Student: The target is a phage tail assembly protein from Nevskia sp.

Target sequence: MKTITGTLRDGITISGKTHLEFELREPTTDDLFEAEDEAGTDTPLKFNGAVIARTLVRCGTFNGPFTFQMIRKLTRRDYVTLSNAMKEAEKLGEG

Starting nanobody: QVQLVESGGALVQPGGSLRLSCAASGFTSDDSVMRWYRQAPGKEREWVAGMTFKNGYTSYEDSVKGRFTISRDDARNTVYLQMNSLKPEDTAVYYCNVLDDEDYWGQGTQVTVSS

The two are predicted to dock like this:
């Protein structure tokens, strides 16, 4: 499975530690279904955020699993960074 | 505050199976993550598996994927780690952890995989 790596500007803070370096994989259909169950389909930003939470493999020293609430705390710029990385992972995983 | 007590550690032969339990008491939020860690002698503590409290989404360290399964029984506030196809390198003290703004740790249970 191919992944995209990158760096967040503001990061994800977990247990008082801020994590910047991420690795993210292509979403599966199951990720989409589970995100739909969690966030619904009426709010695309929340849906996409729930998908990001499932597709983050790690960030800094945090190995997951990531919660939707962790994604809700991102700055907008970092949310966009992760959203773009997910789109790039989808392109790499074509087939 | 959250209190965690592990049990189920034992001596087993390679290829065997073992189920660890972690009894949790106290309150956790929907944001919490339940995790298992292990520490072999002379090594750093390493993450093994995790599960989100709210939706039960699981994640595993690569070397245990397909062999270990994290699960839970909400009615009893117990988290499990089912370990199958055990190998000598799985020998470690296994720790239950809850991440809920802070880390909460149990005292650990010893798993030994040896002939």
């Amino acid at each position: 499975m191919k992944t995209i790596t990158g760096t967040l500007r503001d990061g994800i803070t977990i247990s008082g530690k801020t994590h910047l370096e991420f690795e993210l994989r292509e979403p599966t259909t199951d990720d989409l279904f589970e995100a739909e169950d969690e966030a619904g389909t009426d709010t695309p930003l929340k849906f996409n955020g729930a998908v990001i939470a499932r597709t983050l493999v790690r960030c800094g020293t945090f190995n997951g699993p990531f919660t939707f609430q962790m994604i809700r705390k991102l700055t907008r710029r970092d949310y966009v960074t992760l959203s773009n990385a997910m789109k790039e992972a989808e392109k790499l995983g074509e087939g | 505050q959250v209190q965690l007590v592990e049990s189920g550690g034992a001596l087993v032969q390679p290829g065997g199976s073992l189920r660890l339990s972690c009894a949790a008491s106290g309150f956790t939020s929907d944001d919490s993550v339940m995790r298992w860690y292990r520490q072999a002698p002379g090594k750093e503590r390493e993450w093994v598996a995790g599960m989100t409290f709210k939706n039960g989404y699981t994640s595993y360290e690569d070397s245990v994927k397909g062999r270990f399964t994290i699960s839970r029984d909400d009615a009893r506030n117990t988290v499990y780690l089912q370990m199958n196809s055990l190998k000598p390198e799985d020998t470690a003290v296994y720790y239950c952890n809850v991440l809920d703004d802070e880390d909460y740790w149990g005292q650990g249970t010893q798993v030994t995989v040896s002939s």

Tutor: Every structure and binding effect discussed here is a computational prediction rather than a measurement.

Student: Numbering sequentially along each chain, where does the nanobody's S59→G variant land relative to the starting design?

Tutor: Far below it in the predictions. S59, in CDR2, only grazes the target's N63 and P65, yet glycine leaves no reliable binding pose. Such light contacts don't explain the loss, though added backbone flexibility might.

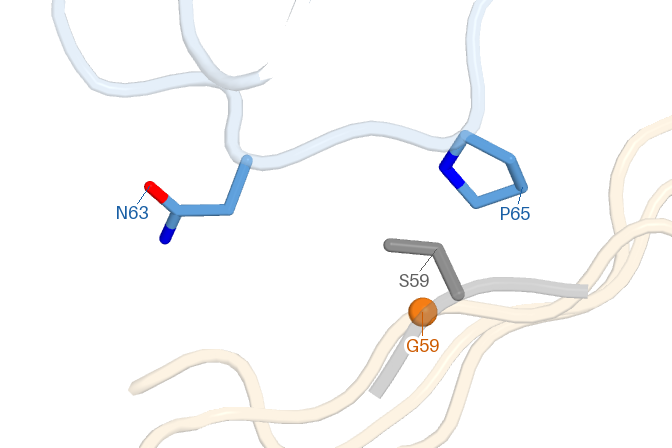
S59→G near target N63 and P65, with the old side chain gray, the new one orange and target residues blue. Each close-up shows one of several predicted models, with close polar atoms joined by dashes; the text goes by what most predictions agree on, which may be fewer bonds.

Student: Is D101→S an upgrade?

Tutor: No, more of a predicted sidegrade. D101, in CDR3, just brushes the target's S15, and serine makes no lasting contact. The aspartate seems to contribute little, and the working design stays unchanged.

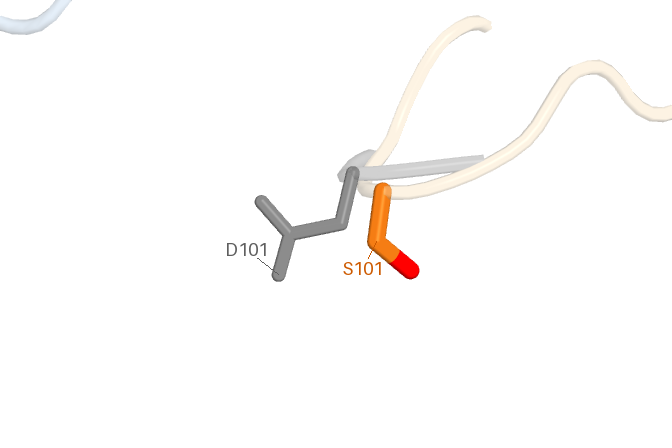
D101→S, with no target residue close enough to draw.

Student: Would ordering L99→F give me a better binder than I have now?

Tutor: No, a much worse one is predicted. L99, in CDR3, rests against the target's hydrophobic I14 and F62. Phenylalanine is hydrophobic too, but no convincing pose emerges, so its larger, rigid ring may not fit.

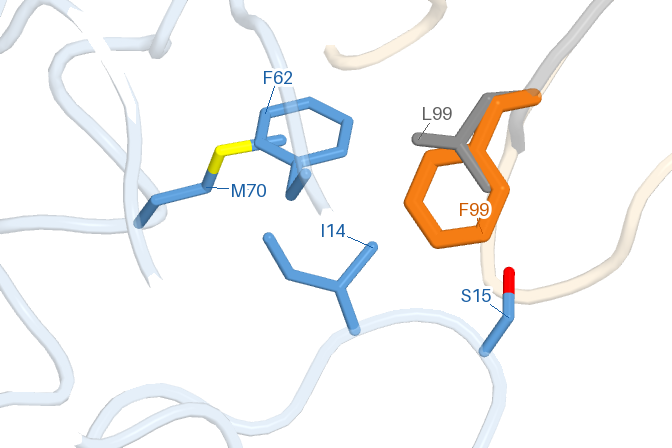
L99→F laid onto the working design's pose, near target I14, S15, F62 and M70.

Student: Compared with the working design, does D103→N improve binding?

Tutor: No, predicted binding declines sharply. D103, also in CDR3, hydrogen-bonds to the target's S15. Asparagine has nearly the same shape but no charge, and the pose becomes uncertain. Perhaps that bond needs the carboxylate, a stronger acceptor.

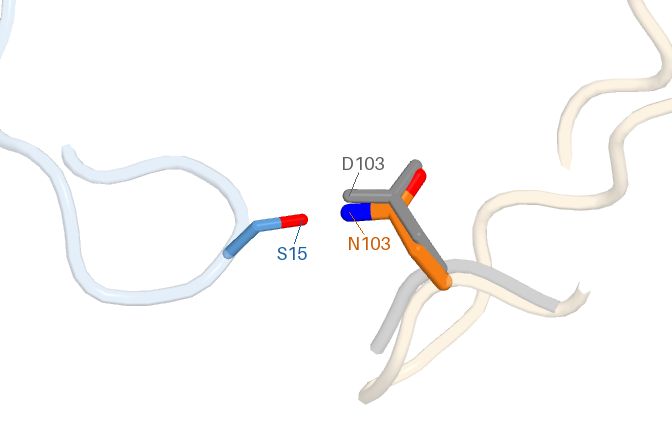
D103→N laid onto the working design's pose, beside target S15.

Student: How does Y57→K stack up against the working design?

Tutor: Behind it on predicted binding. Y57, in CDR2, lies against the target's R54 and P65 and hydrogen-bonds to R25 and the R54 backbone. Lysine keeps the R54 packing and bonds instead to the backbone of target A53 and F66. But it loses P65 and brings a positive charge close to R54, both plausible costs.

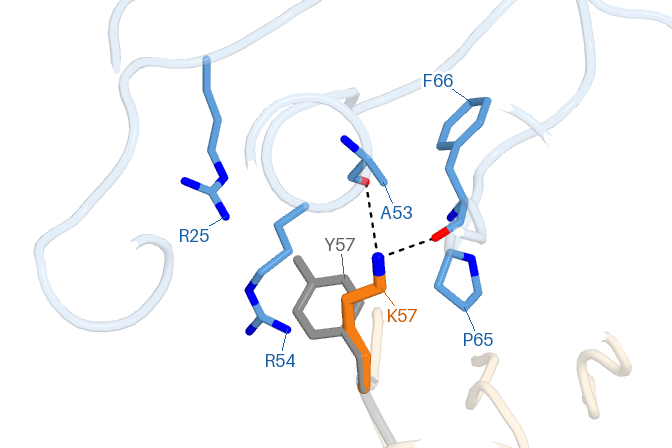
Y57→K among target R25, A53, R54, P65 and F66.

Student: Where does D103→L land?

Tutor: Far below the working design, by prediction. Leucine's side chain cannot make aspartate's hydrogen bond to target S15, and no dependable pose remains. As with asparagine, similar size seems no substitute for the carboxylate.

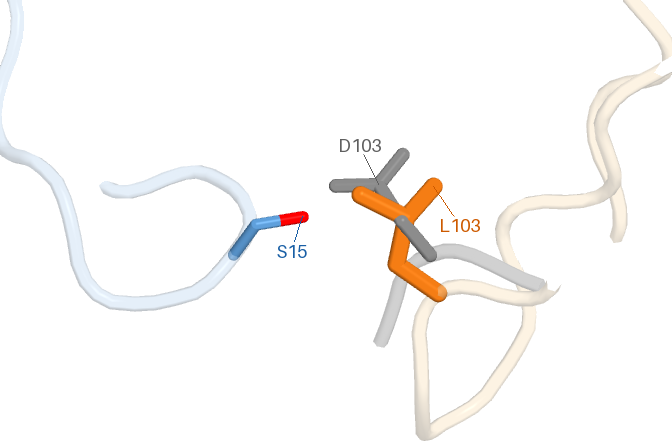
D103→L laid onto the working design's pose, beside target S15.

Student: Is R35→K an upgrade?

Tutor: No, a large predicted downgrade. R35, in CDR1, has only glancing contact with the target's F62 and G64, yet lysine gives no trustworthy pose despite keeping the charge. The contacts leave this unexplained.

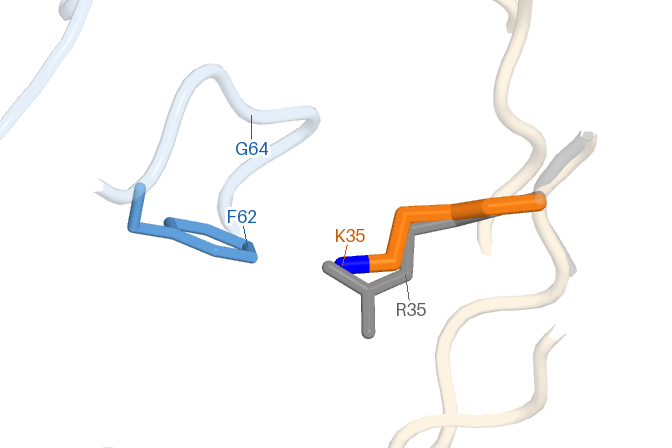
R35→K near target F62 and G64.

Student: Would T52→S give me a better binder?

Tutor: No, it is expected to be far worse. T52, in CDR2, sits against the target's P65. Serine keeps the hydroxyl but drops the methyl group, and the model finds no clear pose. That small branch may matter for fitting against the proline ring.

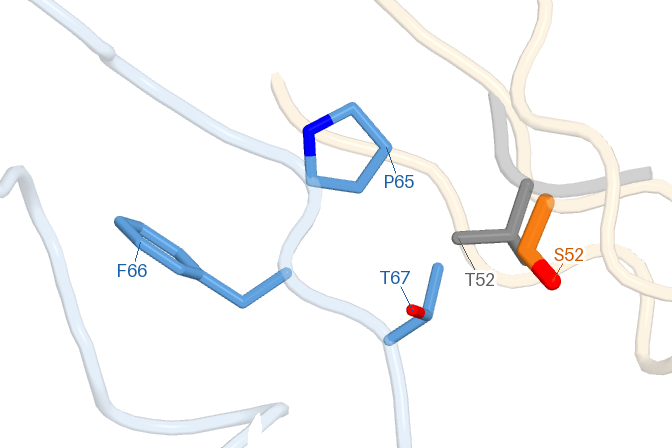
T52→S near target P65, F66 and T67.

Student: Does N55→K improve binding over the working design?

Tutor: No, computed binding falls steeply. N55, in CDR2, hydrogen-bonds to the target's E38. Lysine could in principle form a salt bridge with that glutamate, but the variant has no credible pose. The short amide's geometry may count for more than an opposite charge.

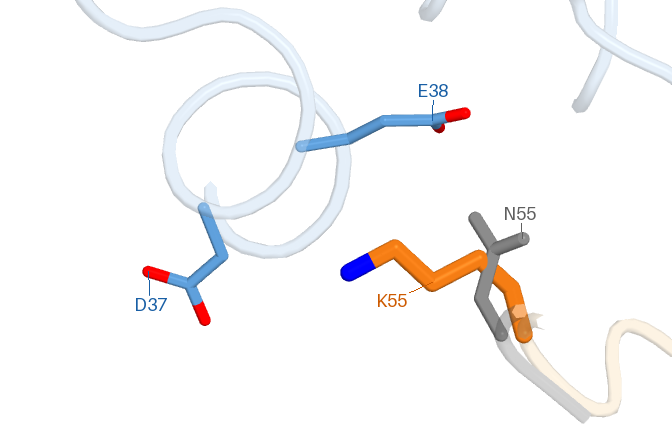
N55→K near target D37 and E38.

Student: How does L99→Y stack up?

Tutor: Far behind in the predictions. Leucine's packing with target I14 and F62 gives way to an uncertain pose, just as with phenylalanine. The two results suggest that this spot has no room for an aromatic ring.

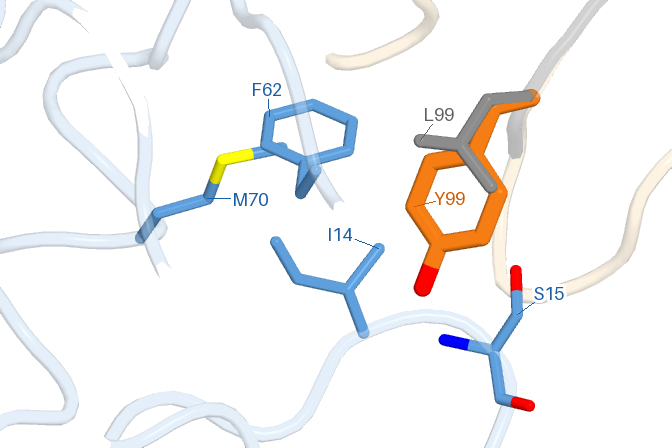
L99→Y laid onto the working design's pose, near target I14, S15, F62 and M70.

Student: Where does V33→H land relative to the working design?

Tutor: It is predicted far below. V33, in CDR1, makes a nonpolar contact with the target's P65, whereas histidine yields no reliable placement. A polar, flat ring probably suits this surface less than a branched hydrocarbon does.

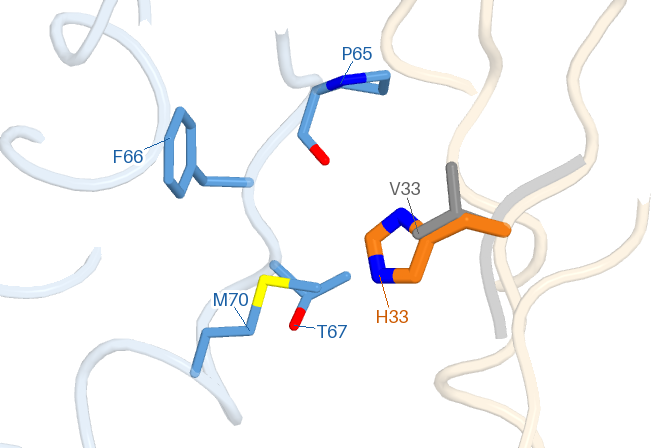
V33→H laid onto the working design's pose, near target P65, F66, T67 and M70.

Student: Is T52→N an upgrade?

Tutor: No, a predicted downgrade, though milder than serine. Asparagine keeps threonine's contact with target P65 and adds a hydrogen bond to the F66 backbone, so the contacts alone don't explain the drop. Both replacements lack threonine's branching next to the backbone, which may be what fits here.

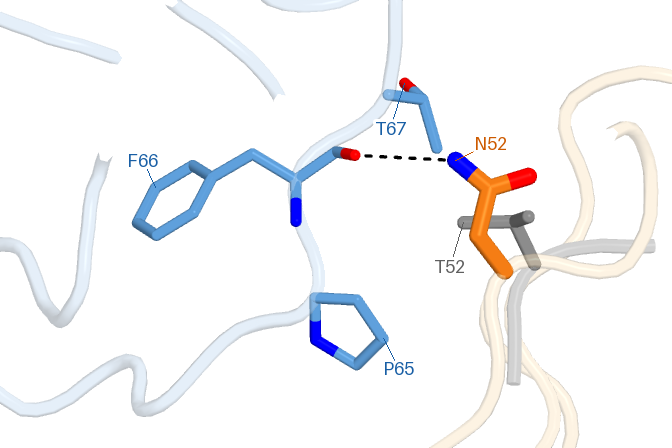
T52→N near target P65, F66 and T67.

Student: Would ordering V33→I give me a better binder?

Tutor: Yes, a better one is predicted. Isoleucine preserves valine's contact with target P65 and also reaches T67. One extra carbon probably fills more space while staying branched and nonpolar, unlike histidine. The working design now carries V33→I.

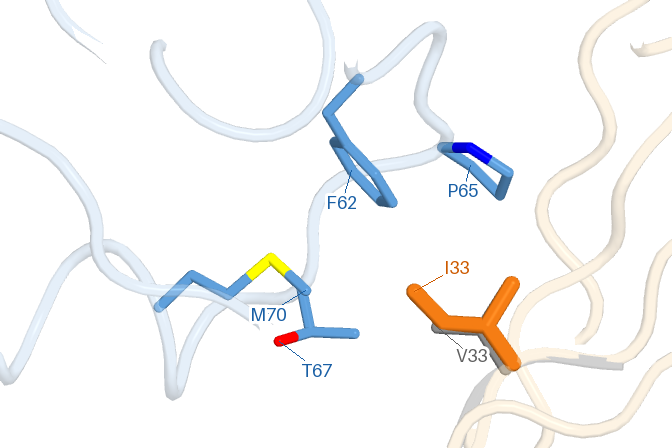
V33→I among target F62, P65, T67 and M70.

Student: Compared with that working design, does S59→T improve binding?

Tutor: Yes, predicted binding improves. Serine only skims the target's N63, G64 and P65, while threonine packs against P65. The nanobody's I33 also trades its contact with target T67 for one with F62. Given the glycine result, a little more bulk and rigidity seems to help at 59. S59→T is carried forward too.

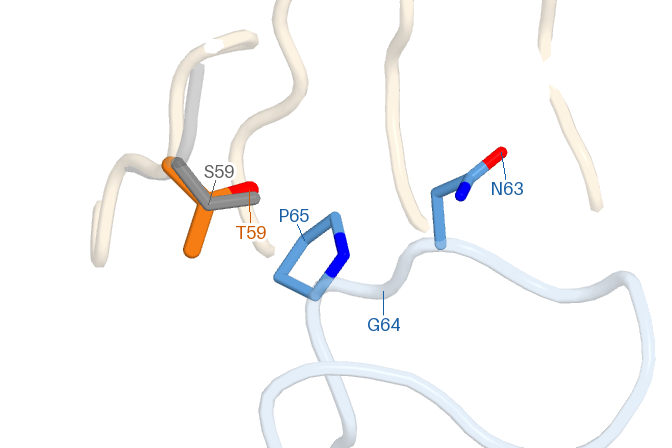
S59→T beside target N63, G64 and P65.

Student: How does Y57→F stack up against the working design?

Tutor: Ahead of it on modelled binding. Removing the hydroxyl gives up the hydrogen bonds to target R25 and the R54 backbone, while the ring still lies against R54 and P65. The ring seems to be what matters, and those bonds may not repay the cost of stripping water from the hydroxyl. Y57→F joins the working design.

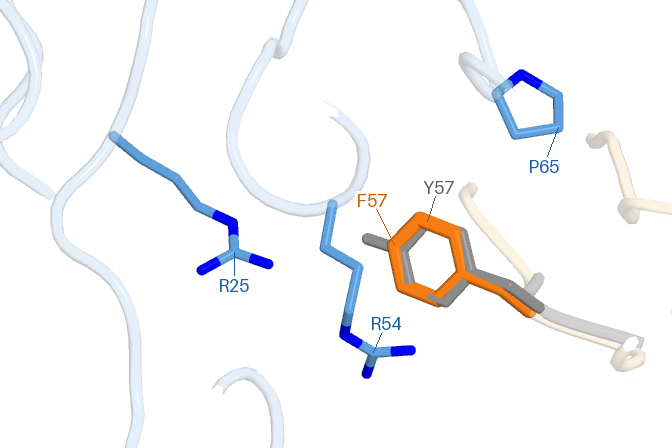
Y57→F near target R25, R54 and P65.

Student: Where does F57→Q land?

Tutor: Far below the working design in the predictions. Glutamine keeps phenylalanine's contact with target R54 but loses P65, as lysine did. Since glutamine is neutral, charge repulsion cannot explain both results. The likelier common cause is the missing ring that spans both residues.

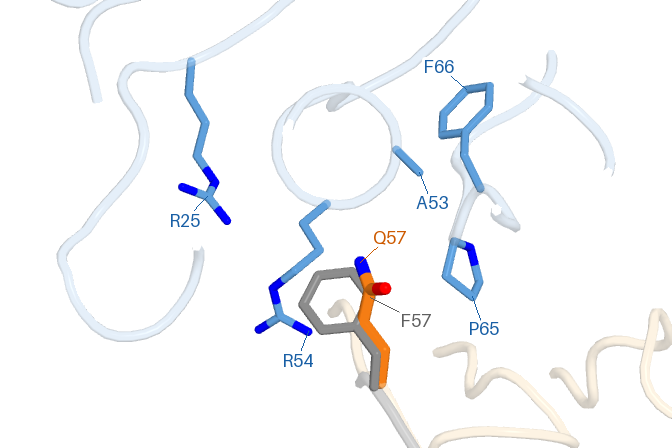
F57→Q among target R25, A53, R54, P65 and F66.

Student: Is D103→S an upgrade?

Tutor: No, a predicted downgrade. Aspartate's hydrogen bond to target S15 dwindles to a faint touch with the shorter, neutral serine. The drop is smaller than with asparagine or leucine, but those were made in the starting design, so the sizes aren't directly comparable. Each points to a need for the carboxylate.

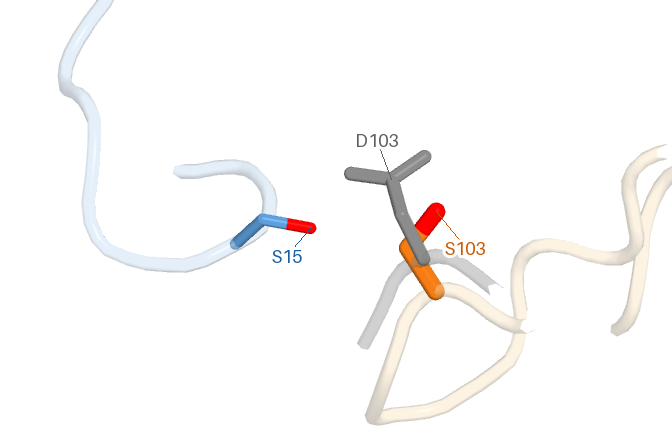
D103→S beside target S15.

Student: Which design comes out best overall?

Tutor: The one carrying V33→I + S59→T + Y57→F. It is predicted to bind far better than the starting nanobody, and its interface is modelled with confidence.

Final sequence: QVQLVESGGALVQPGGSLRLSCAASGFTSDDSIMRWYRQAPGKEREWVAGMTFKNGFTTYEDSVKGRFTISRDDARNTVYLQMNSLKPEDTAVYYCNVLDDEDYWGQGTQVTVSS

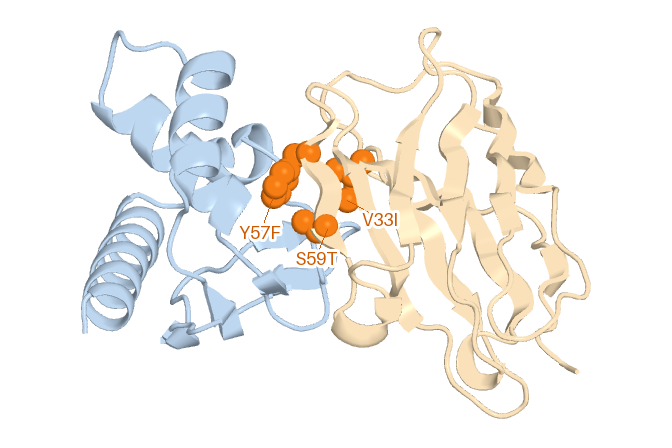
The whole final complex, with the target pale blue, the nanobody pale orange and the side chains that differ from the start as orange spheres.

Student: What does this target want from a binder?

Tutor: The predictions favor close packing around the target's loop from F62 to P65. The nanobody's I33, T52, F57 and T59 all meet P65. Position 33 does best with a branched hydrocarbon, which also reaches F62, positions 52 and 59 with threonine, and 57 with a plain aromatic ring that also covers R54. Leucine at 99 suits the target's I14 and F62.

For polar contacts, they favor asparagine at 55 for target E38 and aspartate at 103 for target S15. Arginine at 35 is worth keeping for reasons the contacts don't reveal, while 101 tolerates serine. The nanobody's D31 and framework W47 pack against target Q69 and N63, but neither is varied here.

The predictions argue against aromatic rings at 99, histidine at 33, lysine at 35, 55 or 57, glutamine at 57, smaller side chains at 52 or 59, and neutral ones at 103. Around P65, they favor a snug fit over additional hydrogen bonds.